The target is a DUF4625 domain-containing protein from Algoriphagus.

Target sequence: MRNLKYLLVIAVAVFSFSCSSEDETPKLVEKSVTIEVEMDGNYADYLVTFSVHSMLSGTSTFVAPVLDQPTELNWSQVIEQGNTYTLSFEPDVPTISATSSAPIHSLGFVFNAVHLGGETDHSFQPLSATVNVLADGVVYRQFEFEAMPHGEVSVPLAEEISF

Starting binder sequence: DDDDDDDIYFIHVQLRPLKDGDDDNTYLAQLVVFTDNGIHYVPAIVENDDDDDDKIKVEFEIDGNPYEIYVNI

Predicted complex (target, then binder):
């Protein structure tokens, strides 16, 4: 087993310098991005976790999106490395919405939900969700998530998008 | 030969209590790890805290390479 030389280093430093000659580097495509999550089923019986990684164009700077809904929550940084912004909460409304604070070239996100336990009856519907990624106000990608039934491990929805 | 070619740039961690509910110090960790070689879904074993009230150490492997992170709680 190898010791801790570089245990975990997430420093995404994208250095585009080509060789410096008078090359004009092509400009990356950038969009204003909104991620909208719409939940269905018995979503209030779940702990929902939603994580985002987004990069400003032309820099290695990562900035959390503005959280449009729910307005009472705040992003947290769960990992010592400061590039992941997370919500973890029990939803009482079906919507999460977050919008990039500037035009961005790429983003990553993860959505998961874990049943909080307790008995379910015959009318119980596991949490499901639709995730829309809007680029400049237009639906660019759509994803679907379904939570596992009580007592099982869900497969997180994890996606990375570049323009 | 112990070069880490997988650059990790984004990690999602979700901790959940074990379902039997009797062990307060035991969690199942679900990790989603984004690397230059792709997205990895990694179950992990959570060790009890090591005298640190604010952090949990999480150990995992990708392609046989060991890693550890500290998760703020």

All structures and binding effects described here are predicted by computation, and none was measured in a laboratory.

Round 1 makes three substitutions in the binder: Y to S at position 9, H to Q at 12 and K to A at 19. Y9 lies against target H53 and E160, hydrogen bonding to E160 and, through its backbone, N83. H12 touches target T49, S51 and V110 and hydrogen bonds to S51, while K19 grazes target G151. Against the starting design, the set is predicted to leave a poorer binder, and it is dropped. No reliable bound arrangement emerges. Removing two interface rings may be the cause.

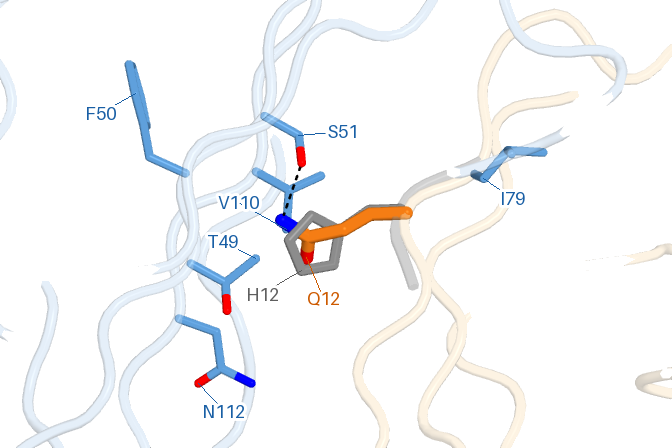
H to Q at binder position 12 near target T49, S51 and V110, with the old side chain gray, the new one orange and target residues blue. Each close-up shows one of several predicted models, with close polar atoms joined by dashes; a bond that most other predictions lack is treated as absent in the text.

Round 2 tries Y to F at position 9, beside target H53 and E160, and Q to D at 14. Q14 hydrogen bonds to target T49 and N112 and touches V114. With these substitutions the predicted interaction is reinforced, and the variant becomes the current lead. The binder shifts: F9 rests on H53, D14 keeps both hydrogen bonds, and binder H12 gains one to T49. A shorter side chain at 14 may let this strand seat better.

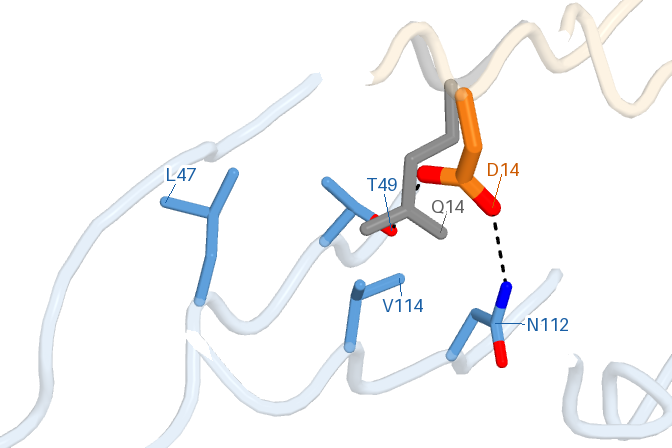
Q to D at position 14, with target T49, N112 and V114.

Round 3 brings F to L at position 10, R to L at 16, F to Y at 34 and K to R at 55. F10 contacts a broad target patch: S51, V52, H53, T84, G108, F109 and V110. R16 touches target V114, F34 covers target V110 and A158 through E160, and K55 forms a salt bridge with target E80. The predicted hold is much looser, so the lead stays. The complex cannot be modelled with confidence, perhaps because both well-packed phenylalanines change at once.

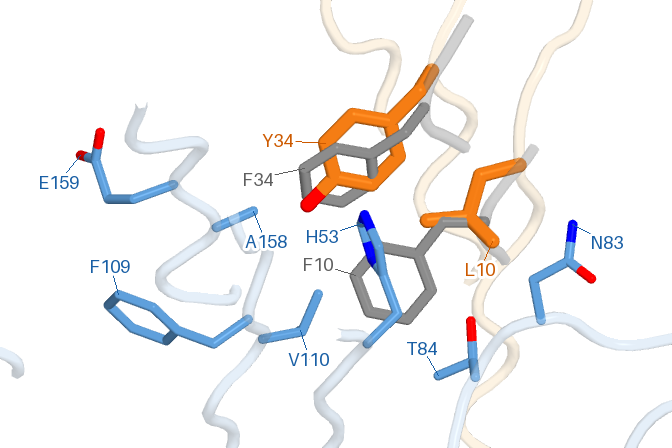
F to L at position 10 and F to Y at 34, with target H53, T84, V110 and A158.

Round 4 tests D to G at position 4, H to Y at 12 and N to W at 65. Only H12 has steady contacts, including hydrogen bonds to target T49 and S51. Against the current lead, this is predicted to be a far poorer binder, and it is discarded. Its placement is uncertain. Tyrosine is larger than histidine and probably cannot reproduce those short-range bonds.

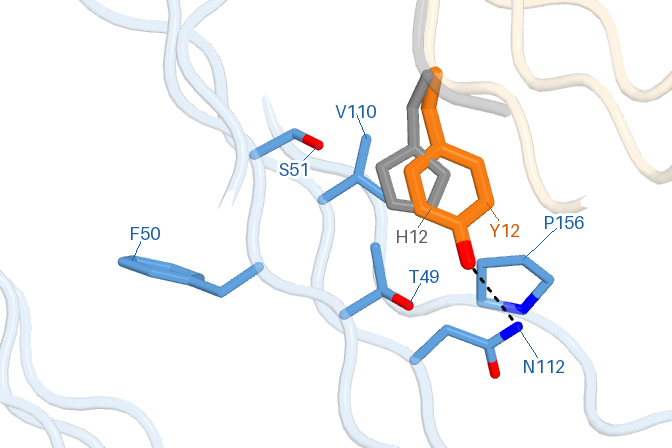
H to Y at position 12, with target T49, S51 and V110.

Round 5 combines R to Y at position 16, I to L at 56 and Y to T at 70. R16 rests on target V114, I56 has no lasting contact, and Y70 now only brushes target V78 and I79. The computed interaction is strengthened, and all three are carried forward. Y16 lies across target V114 and V153 and hydrogen bonds to N112, while L56 stays off the interface. T70 pairs backbone to backbone with target E80 and also bonds to Q81. Threonine favors strand geometry, which may help it align with this loop, though Y16 could equally explain the gain.

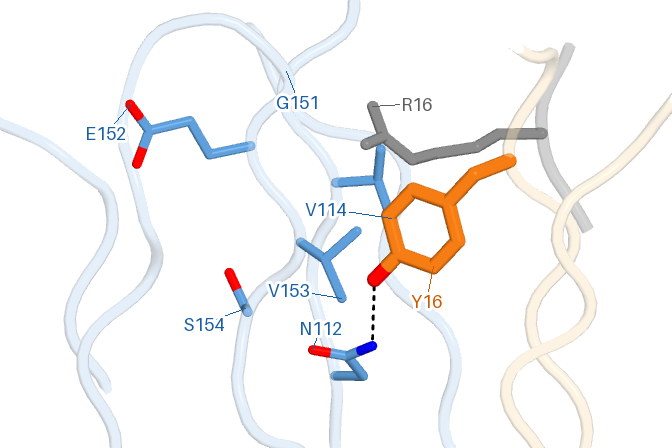
R to Y at position 16, with target N112, V114 and V153.

Round 6 changes Y to F at position 16, where the ring meets target N112, V114 and V153, and I to L at 39, which contacts target A158 and E159. The expected effect is a far looser hold, and neither is kept. No trustworthy complex results. The missing hydroxyl or the altered branching could matter, but the contacts do not explain so large a loss.

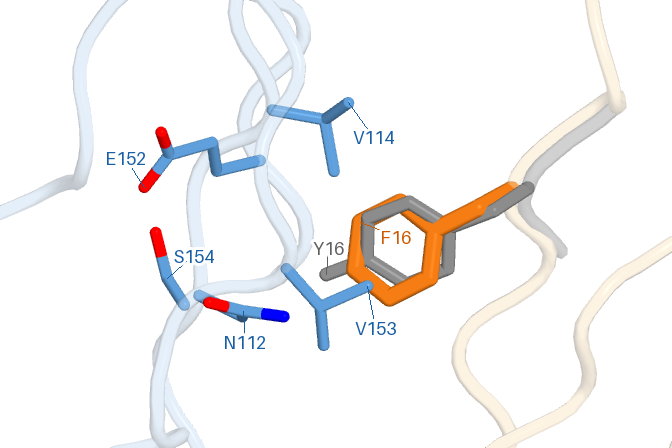
Y to F at position 16, overlaid on the earlier pose, with target N112, V114 and V153.

Round 7 introduces F to Y at position 10, D to H at 14 and T to Y at 70. F10 occupies its broad patch, D14 bonds to target T49 and N112, and T70 bonds to target E80 and Q81. The prediction is a much poorer binder than the lead, which stands. With no dependable structure, one can only suspect that added bulk at three contact sites hinders a close fit.

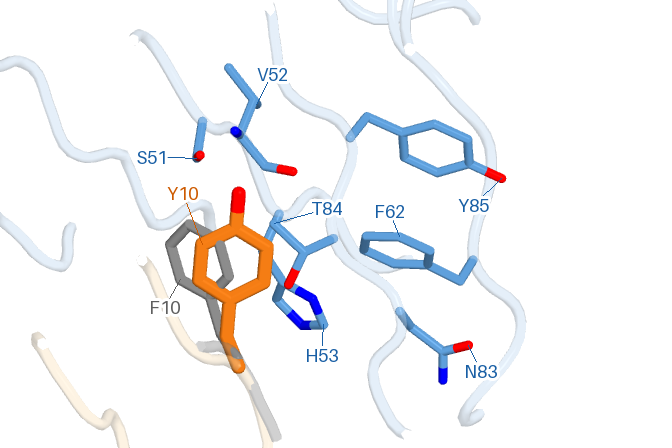
F to Y at position 10, overlaid on the earlier pose, with target S51, V52, H53 and T84.

Round 8 alters one strand: F to T at position 10, I to Y at 11 and V to A at 13. Beside the F10 patch, I11 and V13 both touch target I79, and the I11 backbone bonds to target T84. The modelled interaction is severely undermined, and the set is rejected. The binder finds no definite position. Shrinking residues 10 and 13 plausibly removes nonpolar packing.

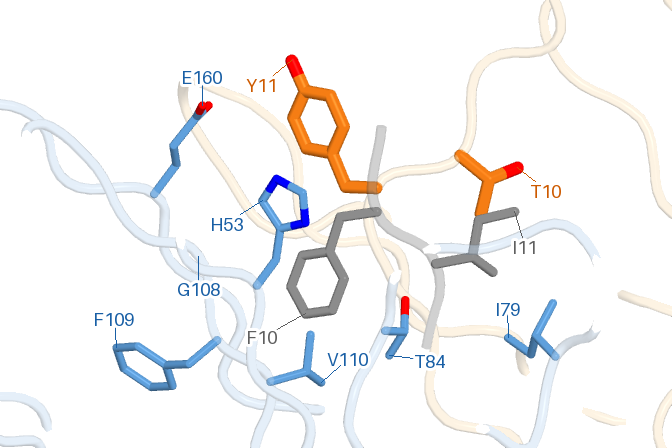
F to T at position 10 and I to Y at 11, overlaid on the earlier pose, with target I79, T84 and V110.

Round 9 pairs Q to N at position 30, which touches target V153, with I to G at 69, which touches target I79. The hold is predicted to be far looser, so the lead is retained. The binding mode is unresolved. Glycine offers I79 no side chain and tends to destabilize strands, while asparagine has less reach than glutamine, so either might contribute.

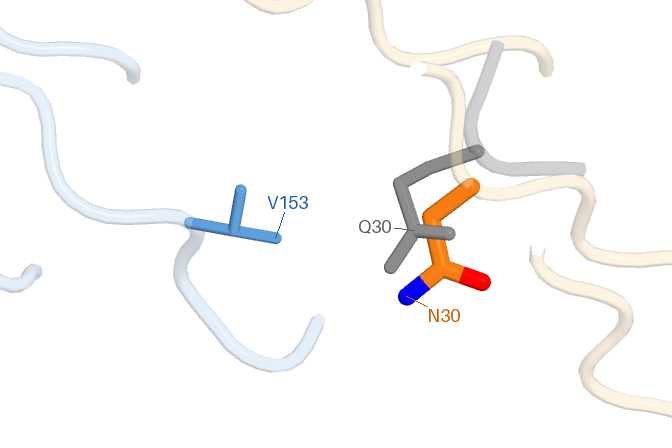
Q to N at position 30, with target V153.

Round 10 makes F to L at position 9, V to A at 13 and Y to K at 16. F9 meets target H53 and E160, V13 meets target I79, and Y16 covers target V114 and V153. These are expected to leave a far poorer binder and are set aside. No convincing arrangement appears. Arginine was tolerated at 16 earlier, so the combined loss of packing seems a likelier cause than positive charge alone.

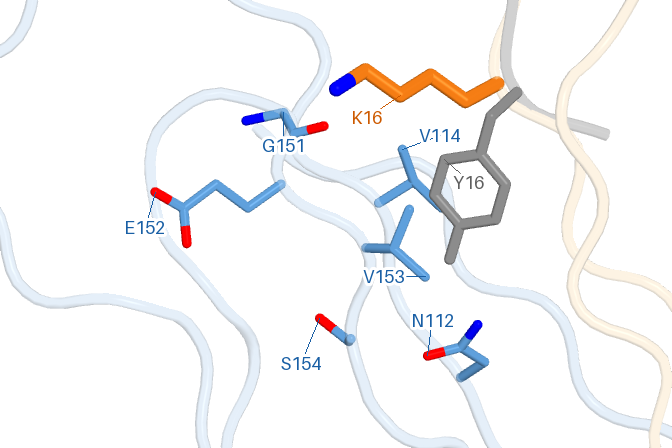
Y to K at position 16, overlaid on the earlier pose, with target N112, V114 and V153.

Round 11 tries F to Y at position 9, P to L at 17, P to Y at 43 and N to L at 72. F9 lies on target H53 and E160, neither proline makes steady contact, and N72 pairs with the backbone of target V78. The predicted interaction is reinforced, giving a new lead. Y9 hydrogen bonds to E160, L72 keeps the pairing and adds packing on target E80, Y43 grazes target V153, and L17 stays clear. Binder Q30 leaves V153 for target P156 and bonds to N112 and the S154 backbone. Replacing prolines, which lack a backbone NH, may help the strands settle.

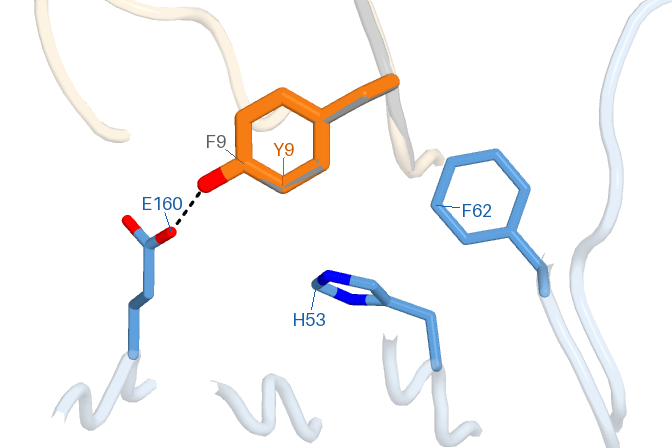
F to Y at position 9, with target H53, F62 and E160.

Round 12 takes Y to F at position 9, whose hydroxyl reaches target E160, and D to K at 50, a loop position without steady contact. The computed hold is neither tighter nor looser, and the lead stays. F9 packs against target H53 and E160, while K50 remains unengaged. The ring therefore seems to matter more than the hydroxyl.

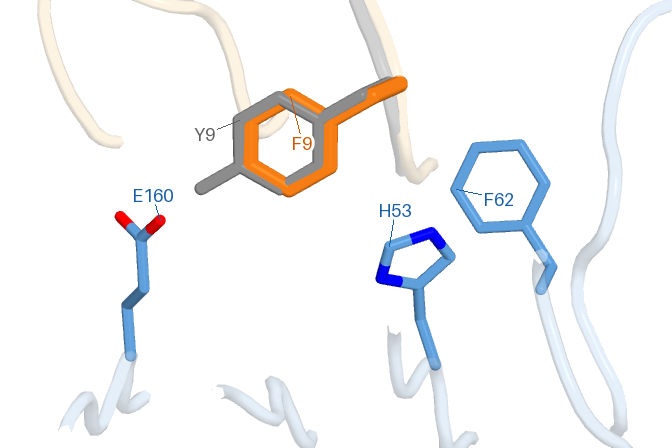
Y to F at position 9, with target H53, F62 and E160.

Round 13 tests D to N at position 2, I to V at 8, F to M at 10 and I to V at 69. The first two are off the interface, F10 fills its patch, and I69 touches target I79. The binder is predicted to be about as good as the lead, which is kept. It shifts: M10 retains the patch except target V110, V69 scarcely reaches I79, and binder L72 loses its packing on target E80. Methionine's long, flexible side chain can apparently stand in for the ring.

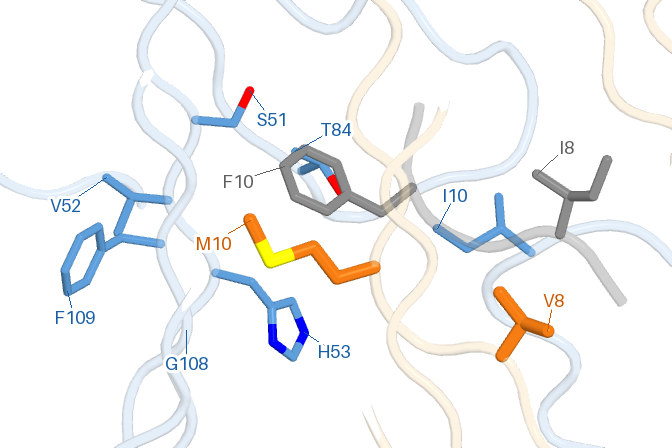
F to M at position 10 and I to V at 8, with target S51, H53, T84 and F109.

Round 14 substitutes Y to R at position 41, which lies on target P156 and A158, and D to N at 54, which has no steady partner. The predicted interaction is essentially undisturbed, and neither is adopted. R41 packs against target V155 and bonds to the P156 backbone, perhaps an even trade for the ring's contacts.

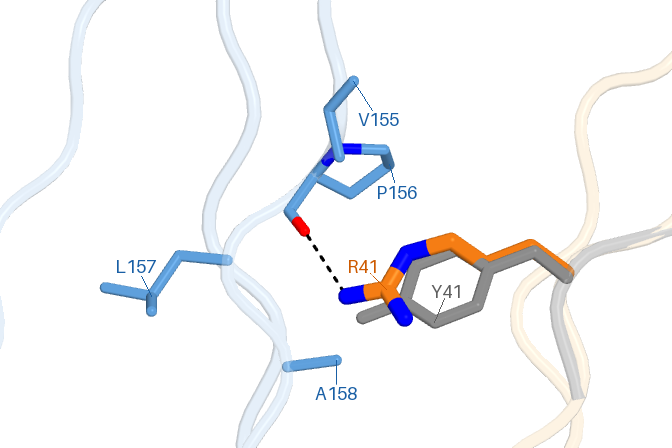
Y to R at position 41, with target V155, P156 and A158.

Round 15 applies Y to F at position 9, H to Y at 12, L to K at 28 and L to E at 72. Y9 bonds to target E160, H12 bonds to target T49 and S51, L28 skims target V153, and L72 touches target V78 and E80. The expected hold is much looser, so the lead remains. No credible complex forms in the prediction. Since F9 was tolerated before, suspicion falls on Y12, as in round 4, and on placing a negative charge near E80.

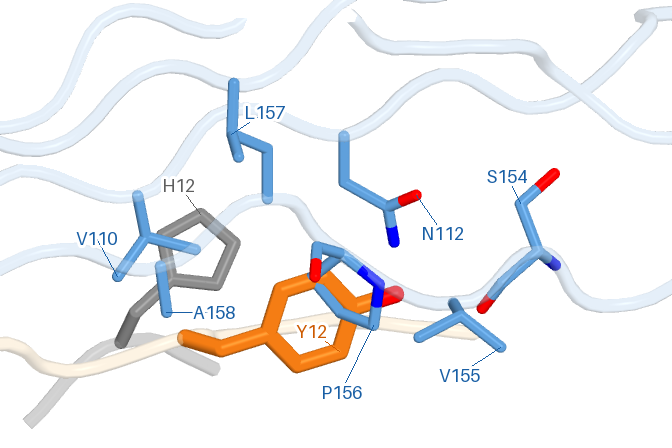
H to Y at position 12, overlaid on the earlier pose, with target V110, N112 and P156.

Round 16 uses D to F at position 6, V to M at 32 and I to H at 39. D6 has no steady contact, V32 sits on target V110 and P156, and I39 on target A158 and E159. Against the lead, this is predicted to be a far poorer binder, and it is dropped. F6 stays off the target, M32 also reaches A158, and H39 only skims A158 through E160. Binder Y41 gains contact with target V155 and a bond to the P156 backbone. Poorer packing at 39 may outweigh these additions.

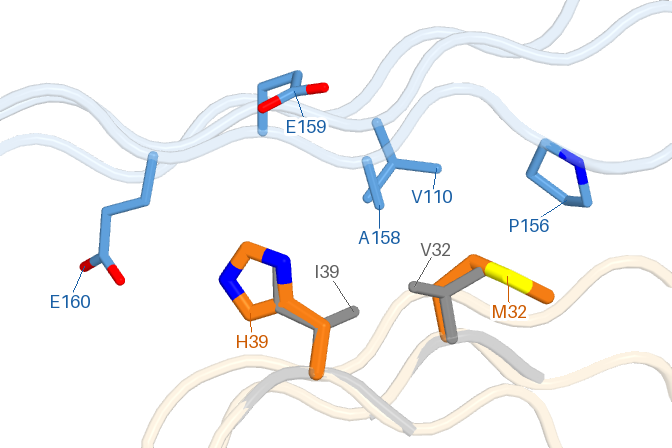
V to M at position 32 and I to H at 39, with the old binder overlaid on the new pose, beside target V110, P156, A158 and E159.

Round 17 joins F to M at position 10, in its broad patch, with Q to E at 30, which bonds to target N112 and the S154 backbone. The modelled interaction is largely undisturbed, and the lead stays. M10 again misses target V110. E30 keeps the N112 bond but loses S154, probably because a carboxylate cannot donate a hydrogen bond. Small gains, including a bond from binder Y16 to N112 that the lead no longer shows, may compensate.

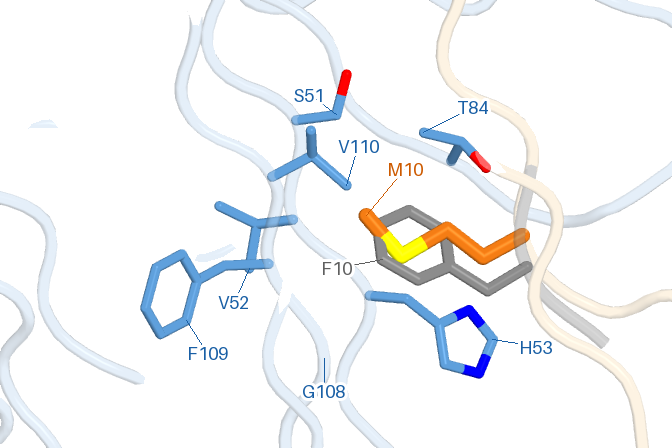
F to M at position 10, with target S51, H53, T84 and V110.

The best design is the round 11 lead, predicted to bind far better than the start, with a confidently modelled interface. It carries D14, Y16, L17, Y43, L56, T70 and L72, with Y9 restored.

Final binder sequence: DDDDDDDIYFIHVDLYLLKDGDDDNTYLAQLVVFTDNGIHYVYAIVENDDDDDDKLKVEFEIDGNPYEITVLI

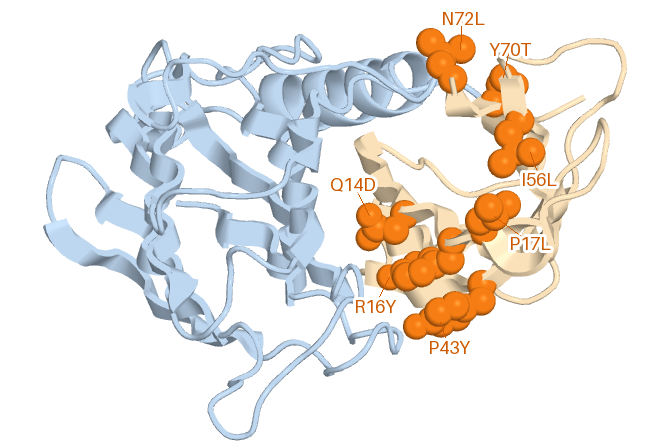
The final complex, with the target pale blue, the binder pale orange and side chains that differ from the start as orange spheres.

The predictions favor a binder whose first strand carries much of the interface. It wants Y or F at 9 against target H53, and F or M at 10 on the patch around target V52 and F109. H12 and D14 supply compact polar partners for target T49, S51 and N112, while Y16 covers target V114 and V153.

On one flank, the favored design sets nonpolar V32, F34 and I39 against target V110 and P156 through E160, with Q or E at 30 and Y or R at 41. On the other, binder I11, V13 and I69 gather around target I79, T70 and L72 pair with the target's V78 to Q81 loop, and K55 offers target E80 a positive charge.

The predictions discourage L, T or Y at 10, Y at 12, A at 13, G at 69, and L or H at 39. Each was tested only alongside other substitutions, so these cautions are inferences.